Client: The target is a nuclear transport factor 2 family protein from Sphingobacterium: MRTTLKTIAAALIMVTSLSSFASEKANPLKDVKSDMVIGSYVDAVTVGSIDLNKFLFADDFQYSNVNNNDRVGKKEYIKFLKANKGNKYDCKSSYEVLSQDGKVCVAKATMAFDNFTRVDYITLNQGKDGWKVSKVETTYP

The starting minibinder is: MPPDPDEPPYVIRLMIGNQFFEVLFRGGWVTVNFIDPDGGRSSSYSYEYPDAPALAAAAADDDDEALDELIAIARAAVREAIEEYRREHR

This is the structural model for those sequences.
């Protein structure tokens, strides 16, 4: 392990401001099927597409890494996705629906990298504002 | 002057390429850890950033603009750490 100490240059700040009179956007996922919401989740993770993040997750959303028992809520998981904006993962991804029973859907997303595989078990619930992801359980088999 | 190791950091996690990073903001320091998916650490680089404590405190208090600025700093620190890693391993 190596530790190197340096001062980061101060020229990191870029401020862009656009004035808009548009009203707050409606939920573009409100009327889509659970399969489309699963695909949007996989895109948020693997391509860094963050535009839908405020619509994807239930308010009580929980993320866990099953291998190390790391657990975070909606705010922290969206922060992780936001930090990775535009970072396209170099993996082969796919997903399959494992079950859909009424207002509950469970899917499995597989992200195969050259040197490891990430599997997300995704629970979605349908409410009045459409399908939302309520739980993700990540494992590294 | 390195920060008190008992002080909890503000943490931003991200992945670039196939490498996970954990960026810690503690005191006036930014530390970039190269980590495995299971949490193992392999390399670590630290940078002075005197304004980090104020930004971290604001981000912890739900200031979205402060969070955006911390993310930009974290991404820049990771890019610098990657370049240093490459120089050390050529």
């Amino acid at each position: 392990m190596r530790t190197t100490l340096k001062t980061i240059a101060a020229a990191l700040i870029m401020v862009t401001s656009l004035s808009s009179f548009a009203s707050e956007k409606a939920n573009p996922l409100k009327d889509v099927k659970s399969d489309m919401v699963i695909g949007s989740y996989v895109d948020a993770v693997t391509v860094g597409s963050i535009d839908l993040n405020k619509f994807l997750f239930a308010d009580d959303f929980q993320y866990s890494n099953v291998n190390n028992n790391d657990r975070v809520g909606k705010k922290e998981y969206i922060k992780f996705l936001k930090a990775n904006k535009g970072n396209k993962y170099d993996c082969k991804s796919s997903y399959e629906v494992l079950s859909q029973d009424g207002k509950v859907c469970v899917a499995k997303a597989t992200m195969a990298f050259d040197n490891f595989t990430r599997v997300d078990y995704i629970t979605l619930n349908q409410g009045k504002d459409g399908w939302k992801v309520s739980k993700v359980e990540t494992t590294y088999p | 002057m390195p920060p008190d190791p008992d002080e909890p950091p503000y943490v931003i996690r991200l992945m670039i390429g196939n490498q996970f990073f954990e960026v810690l903001f503690r005191g006036g320091w930014v530390t970039v850890n190269f980590i495995d998916p299971d949490g193992g650490r392999s390399s670590s680089y630290s940078y002075e950033y005197p304004d980090a404590p104020a930004l971290a405190a604001a981000a912890a208090d739900d200031d979205d603009e402060a969070l955006d600025e911390l993310i930009a700093i974290a991404r820049a620190a990771v890019r610098e750490a990657i370049e240093e890693y490459r120089r050390e391993h050529r």

Consultant: All structures and binding effects here are computed, judged from how a predictive model rates the interface rather than measured.

Client: The first trial is I71W. The binder's I71, on its second helix, rests against the target's K82 and A83.

Consultant: Computed binding goes down sharply, and the model cannot place the binder with confidence. Tryptophan is probably too bulky for a spot so close to the target's helix.

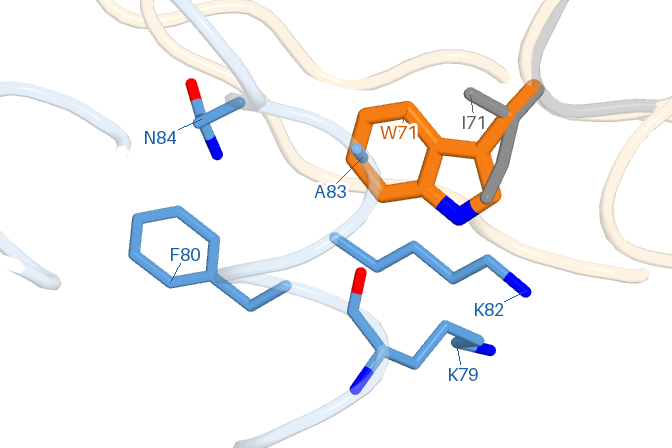
I71W is overlaid on the earlier pose near target K79, F80, K82, A83 and N84, with the old side chain gray, the new one orange and target residues blue. Each close-up shows one of several predicted models, with close polar atoms joined by dashes; the discussion ignores those that don't recur across predictions.

Client: What about W29T, on the third strand? W29 makes no consistent target contact.

Consultant: Computed binding is essentially unchanged. Threonine does not engage the target either, so the large ring appears dispensable for this interface.

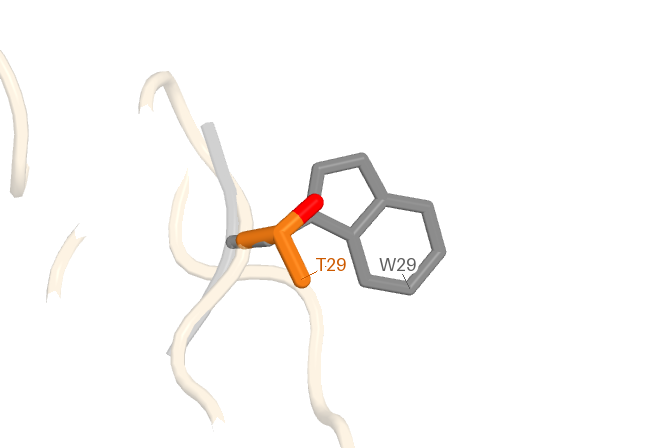
W29T is shown with the old binder overlaid on the new pose and no target residue close enough to draw.

Client: D62L changes a loop aspartate that forms a salt bridge with the target's K75.

Consultant: This is expected to be a much weaker binder, with no dependable pose. Leucine cannot pair with lysine's positive charge, which suggests that the bridge helps anchor the binder.

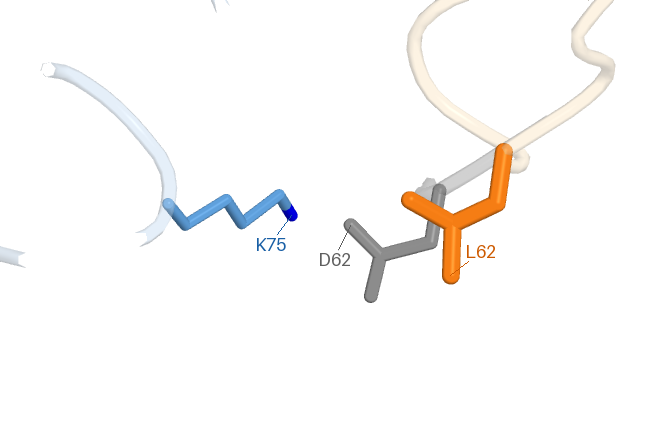
D62L is shown with target K75.

Client: Next is V30M+Y49L+E69I. V30, on the third strand, and Y49, in a loop, lack steady contacts, while E69, on the second helix, touches the target's I13.

Consultant: Computed binding stays about level. None of the new residues holds a contact. The pose shifts, and the binder's N18 gains a hydrogen bond to target N115 while its M15 loses one to target N87, changes that may offset each other.

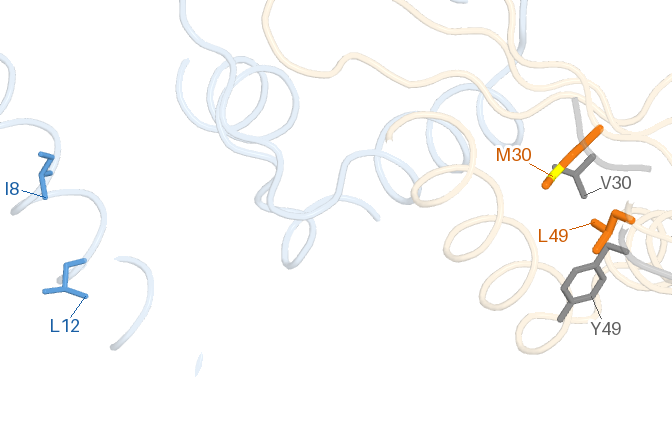
Y49L and V30M are shown with target I8 and L12.

Client: And S43K? That fourth-strand serine has no regular partner on the target.

Consultant: Computed binding goes down. The lysine finds no partner either, but the pose moves and the binder's F20 comes off target F116. That lost aromatic packing may contribute, though the contacts do not explain the movement.

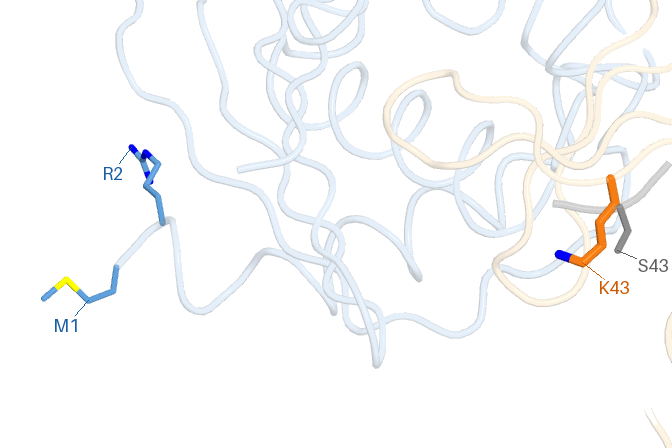
S43K is shown with target M1 and R2.

Client: I73F replaces a second-helix isoleucine that only grazes the target's L12.

Consultant: It makes little difference to computed binding. The pose shifts and phenylalanine makes no lasting contact, so this position seems peripheral.

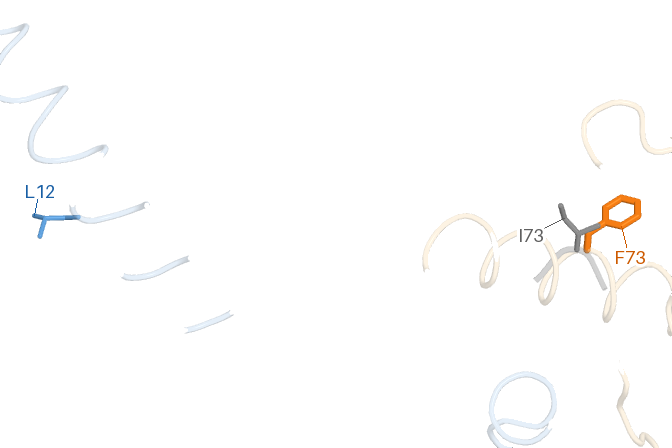
I73F is shown with target L12.

Client: How does Y49G+L67P+E88A fare? The binder's L67, on the second helix, leans on target K79. Its Y49 and E88, the latter on the same helix, have no steady contacts.

Consultant: Computed binding falls steeply, and the pose becomes uncertain. Proline is a plausible cause, since it disrupts helical hydrogen bonding and replaces a packing leucine, but this trial cannot separate the mutations.

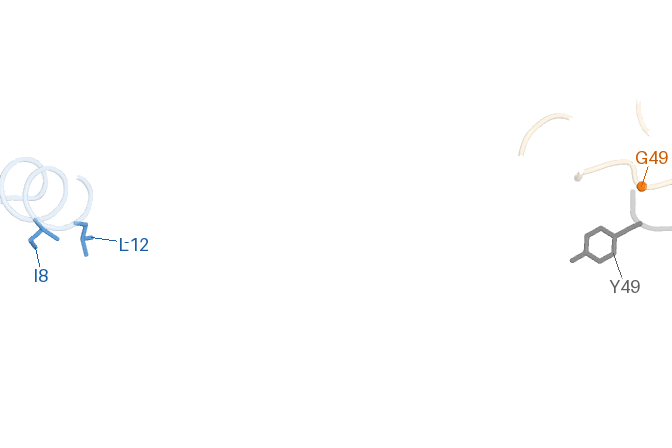
Y49G is shown with target I8 and L12.

Client: D38N alters a loop aspartate that just brushes the target's N68.

Consultant: The variant is expected to be a stronger binder and becomes the template. The binder's N38 hydrogen-bonds to target N65, packs against target N67 and makes a backbone hydrogen bond with target N68. The pose shifts, and the binder's N18 bonds to target N115. A neutral amide can both donate and accept hydrogen bonds, which likely suits this asparagine-rich stretch better than a carboxylate does.

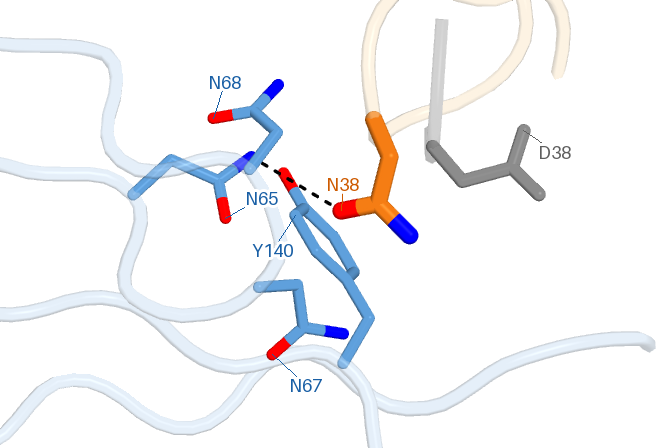
D38N is shown with target N65, N67, N68 and Y140.

Client: On that template comes R13K. The binder's R13, on the first strand, lies against target F80.

Consultant: Computed binding hardly moves, so arginine stays. Lysine keeps the F80 contact and adds a salt bridge to target D70 and a backbone hydrogen bond with target N84, while the binder's Y10 leaves target K79. Either long, basic side chain seems able to cover the ring.

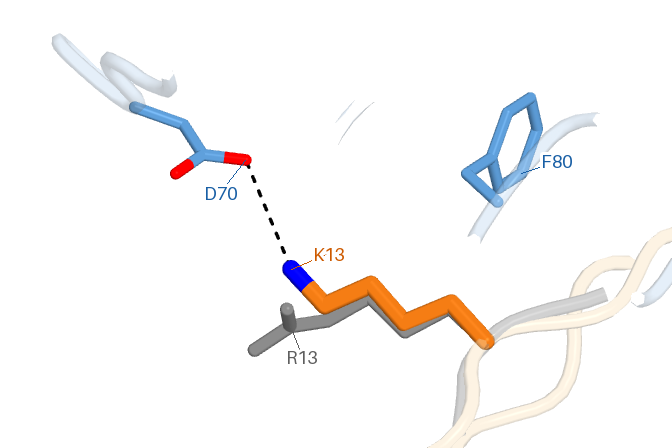
R13K is shown with target D70 and F80, the old binder overlaid on the new pose.

Client: What happens with D64Y? D64, on the second helix, makes only glancing contact with the target's K82.

Consultant: There is a large drop in computed binding. Tyrosine also just skims K82. The binder's R13 and L14 gain contacts, but its V11 and M15 lose backbone hydrogen bonds to target K79 and N87. Removing an acid beside a lysine probably hurts, and the ring may unsettle the fit.

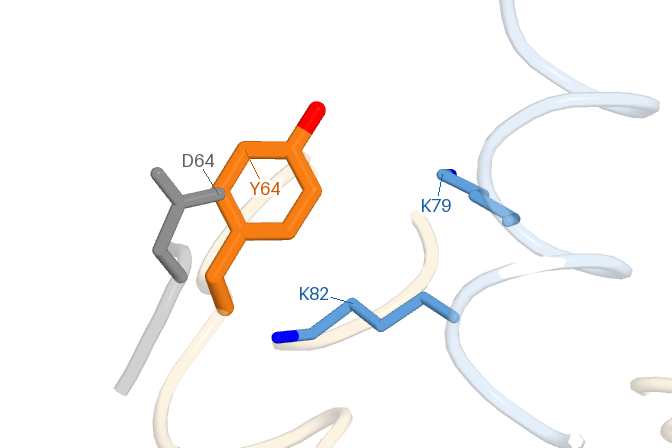
D64Y is shown with target K79 and K82.

Client: Now R75D. The binder's R75, on the second helix, hydrogen-bonds to the target's N87 and the backbone of its A83.

Consultant: The prediction is a weaker binder. Aspartate loses those bonds, and the binder's Y10 and V11 release target K79. Arginine likely donates hydrogen bonds to oxygens at the end of the target's helix, which a short carboxylate cannot do.

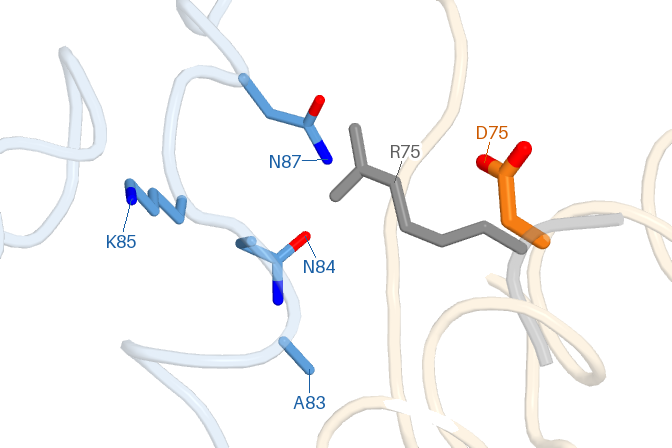
R75D is shown with target A83, N84, K85 and N87.

Client: N18D changes a loop asparagine that touches target F113 and hydrogen-bonds to target N115.

Consultant: Computed binding goes up, and the mutation joins D38N in the template. D18 keeps F113 but gives up N115. As the pose shifts, the binder's G17 pairs backbone to backbone with target D90, its R13 bonds through the backbone with target N84, and its L14 meets target A83. Meanwhile its Y10 and V11 leave target K79, and its M15 leaves target F116. The benefit may come from this reseating, since aspartate itself gains no partner.

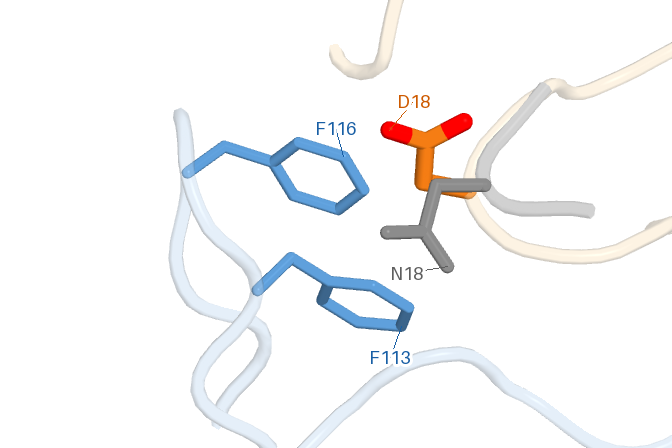
N18D is shown with target F113 and F116, the old binder overlaid on the new pose.

Client: What of I12F? This first-strand isoleucine scarcely reaches the target's A83.

Consultant: Computed binding is much the same, and the template is kept. F12 packs against target K79, and the binder's Y10 and V11 return to that lysine. Those extra contacts apparently add little.

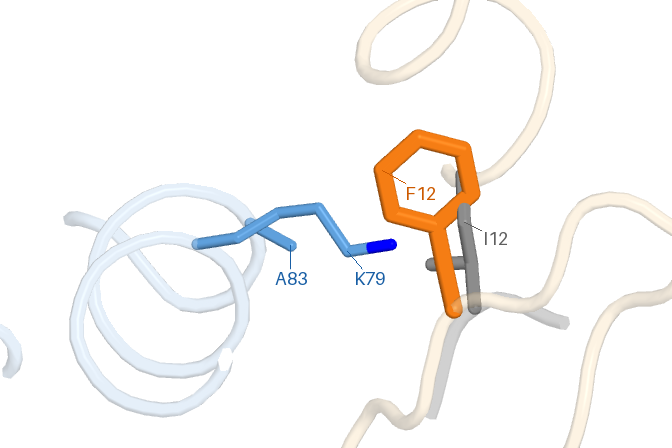
I12F is shown with target K79 and A83.

Client: F20S removes a second-strand ring that sits against the target's F116 and Y140.

Consultant: Computed binding shows no real change, and F20 is retained. Serine contacts neither residue, the pose shifts, and the binder's P37 loses target Y140. The contacts do not explain this tolerance, but it argues against blaming the S43K result on F20 alone.

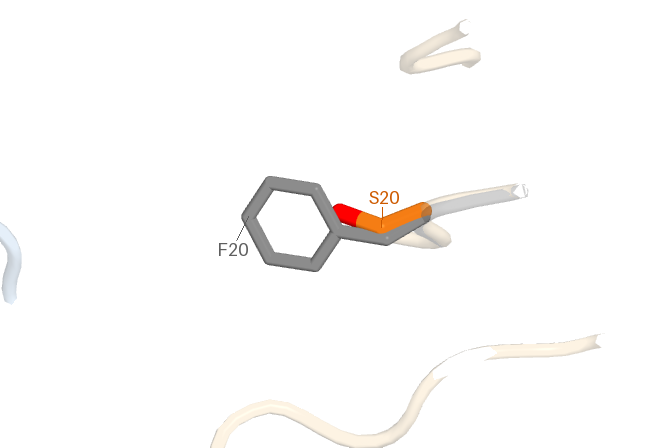
F20S is shown with the old binder overlaid on the new pose and no target residue close enough to draw.

Client: Next is L14I+Y49D+D64E. In the template, first-strand L14 packs against target A83, loop residue Y49 now touches target L5, and D64 grazes target K82.

Consultant: Together they are expected to make a stronger binder, and all enter the template. I14 lightly touches target A83, N84 and N87, D49 has no steady contact, and E64 forms a salt bridge with K82. Glutamate keeps the charge that tyrosine removed and reaches farther than aspartate. That could explain the gain, though no trial isolates it.

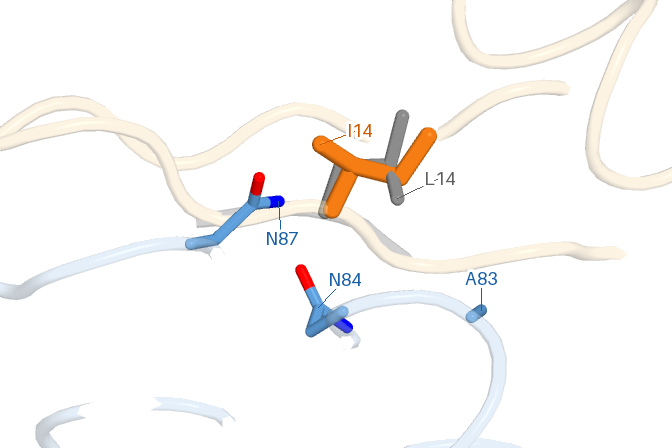
L14I is shown with target A83, N84 and N87.

Client: And M15R+D18R+P37R? First-strand M15 makes backbone hydrogen bonds with target N84 and N87 and packs against target Y89 and F113. In the loops, D18 touches F113, and P37 rests on target F116 and Y140.

Consultant: Computed binding goes down heavily, leaving no reliable pose. Long, charged arginines probably fit poorly against this aromatic surface, but their individual effects are unknown.

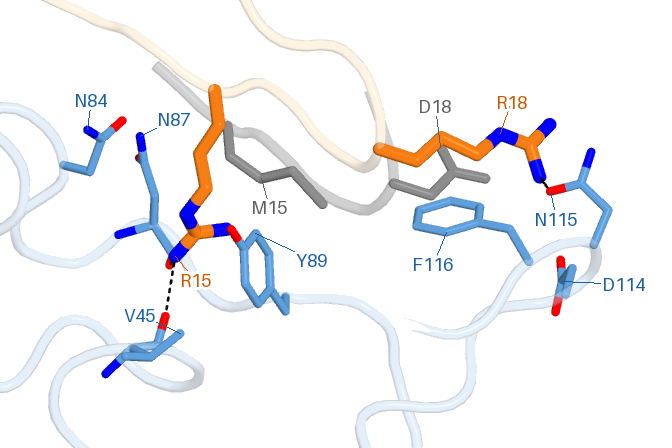
M15R and D18R are shown with target V45, N84, N87, Y89, D114, N115 and F116.

Client: Which design comes out best overall?

Consultant: The template carrying L14I+N18D+D38N+Y49D+D64E has a confidently modelled interface and is expected to be a much stronger binder than the start. Its sequence is: MPPDPDEPPYVIRIMIGDQFFEVLFRGGWVTVNFIDPNGGRSSSYSYEDPDAPALAAAAADDDEEALDELIAIARAAVREAIEEYRREHR

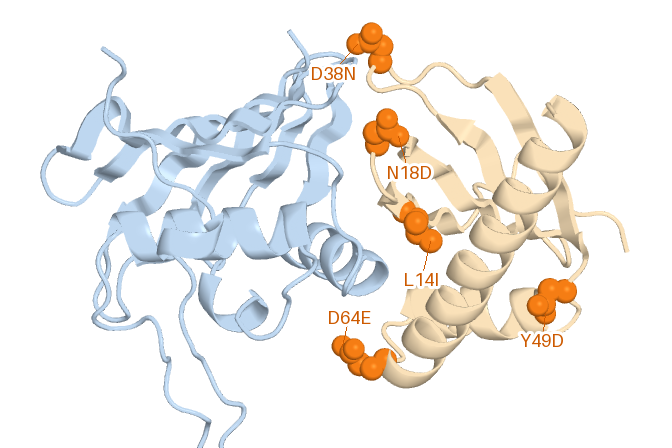
The final complex is shown with the target pale blue, the binder pale orange and side chains that differ from the start as orange spheres.

Client: So what does this target want from a binder?

Consultant: The predictions favor acids facing the target's helical lysines: binder D62 with K75 and K79, and binder E64 and D68 with K82. Beside them, they favor aliphatic packing from binder L67 and I71, and a long hydrogen-bond donor, binder R75, reaching the target's N87 and the backbone of A83 and K85.

Along the binder's first strand and the following loop, arginine or lysine suits position 13 over target F80. M15 supplies backbone bonds and nonpolar packing on target Y89 and F113, G17 pairs with the backbone of target K88 and D90, and aspartate is preferred to asparagine at 18. Binder P37 and F20 cover target F116 and Y140, though F20 appears replaceable, and a neutral amide at 38 suits the target's asparagine-rich loop.

The predictions argue against tryptophan at binder position 71, leucine or tyrosine in place of the acids at 62 and 64 respectively, aspartate at 75 and lysine at 43. On evidence from combined mutations only, they also discourage proline at 67 and a cluster of arginines against the target's aromatic patch.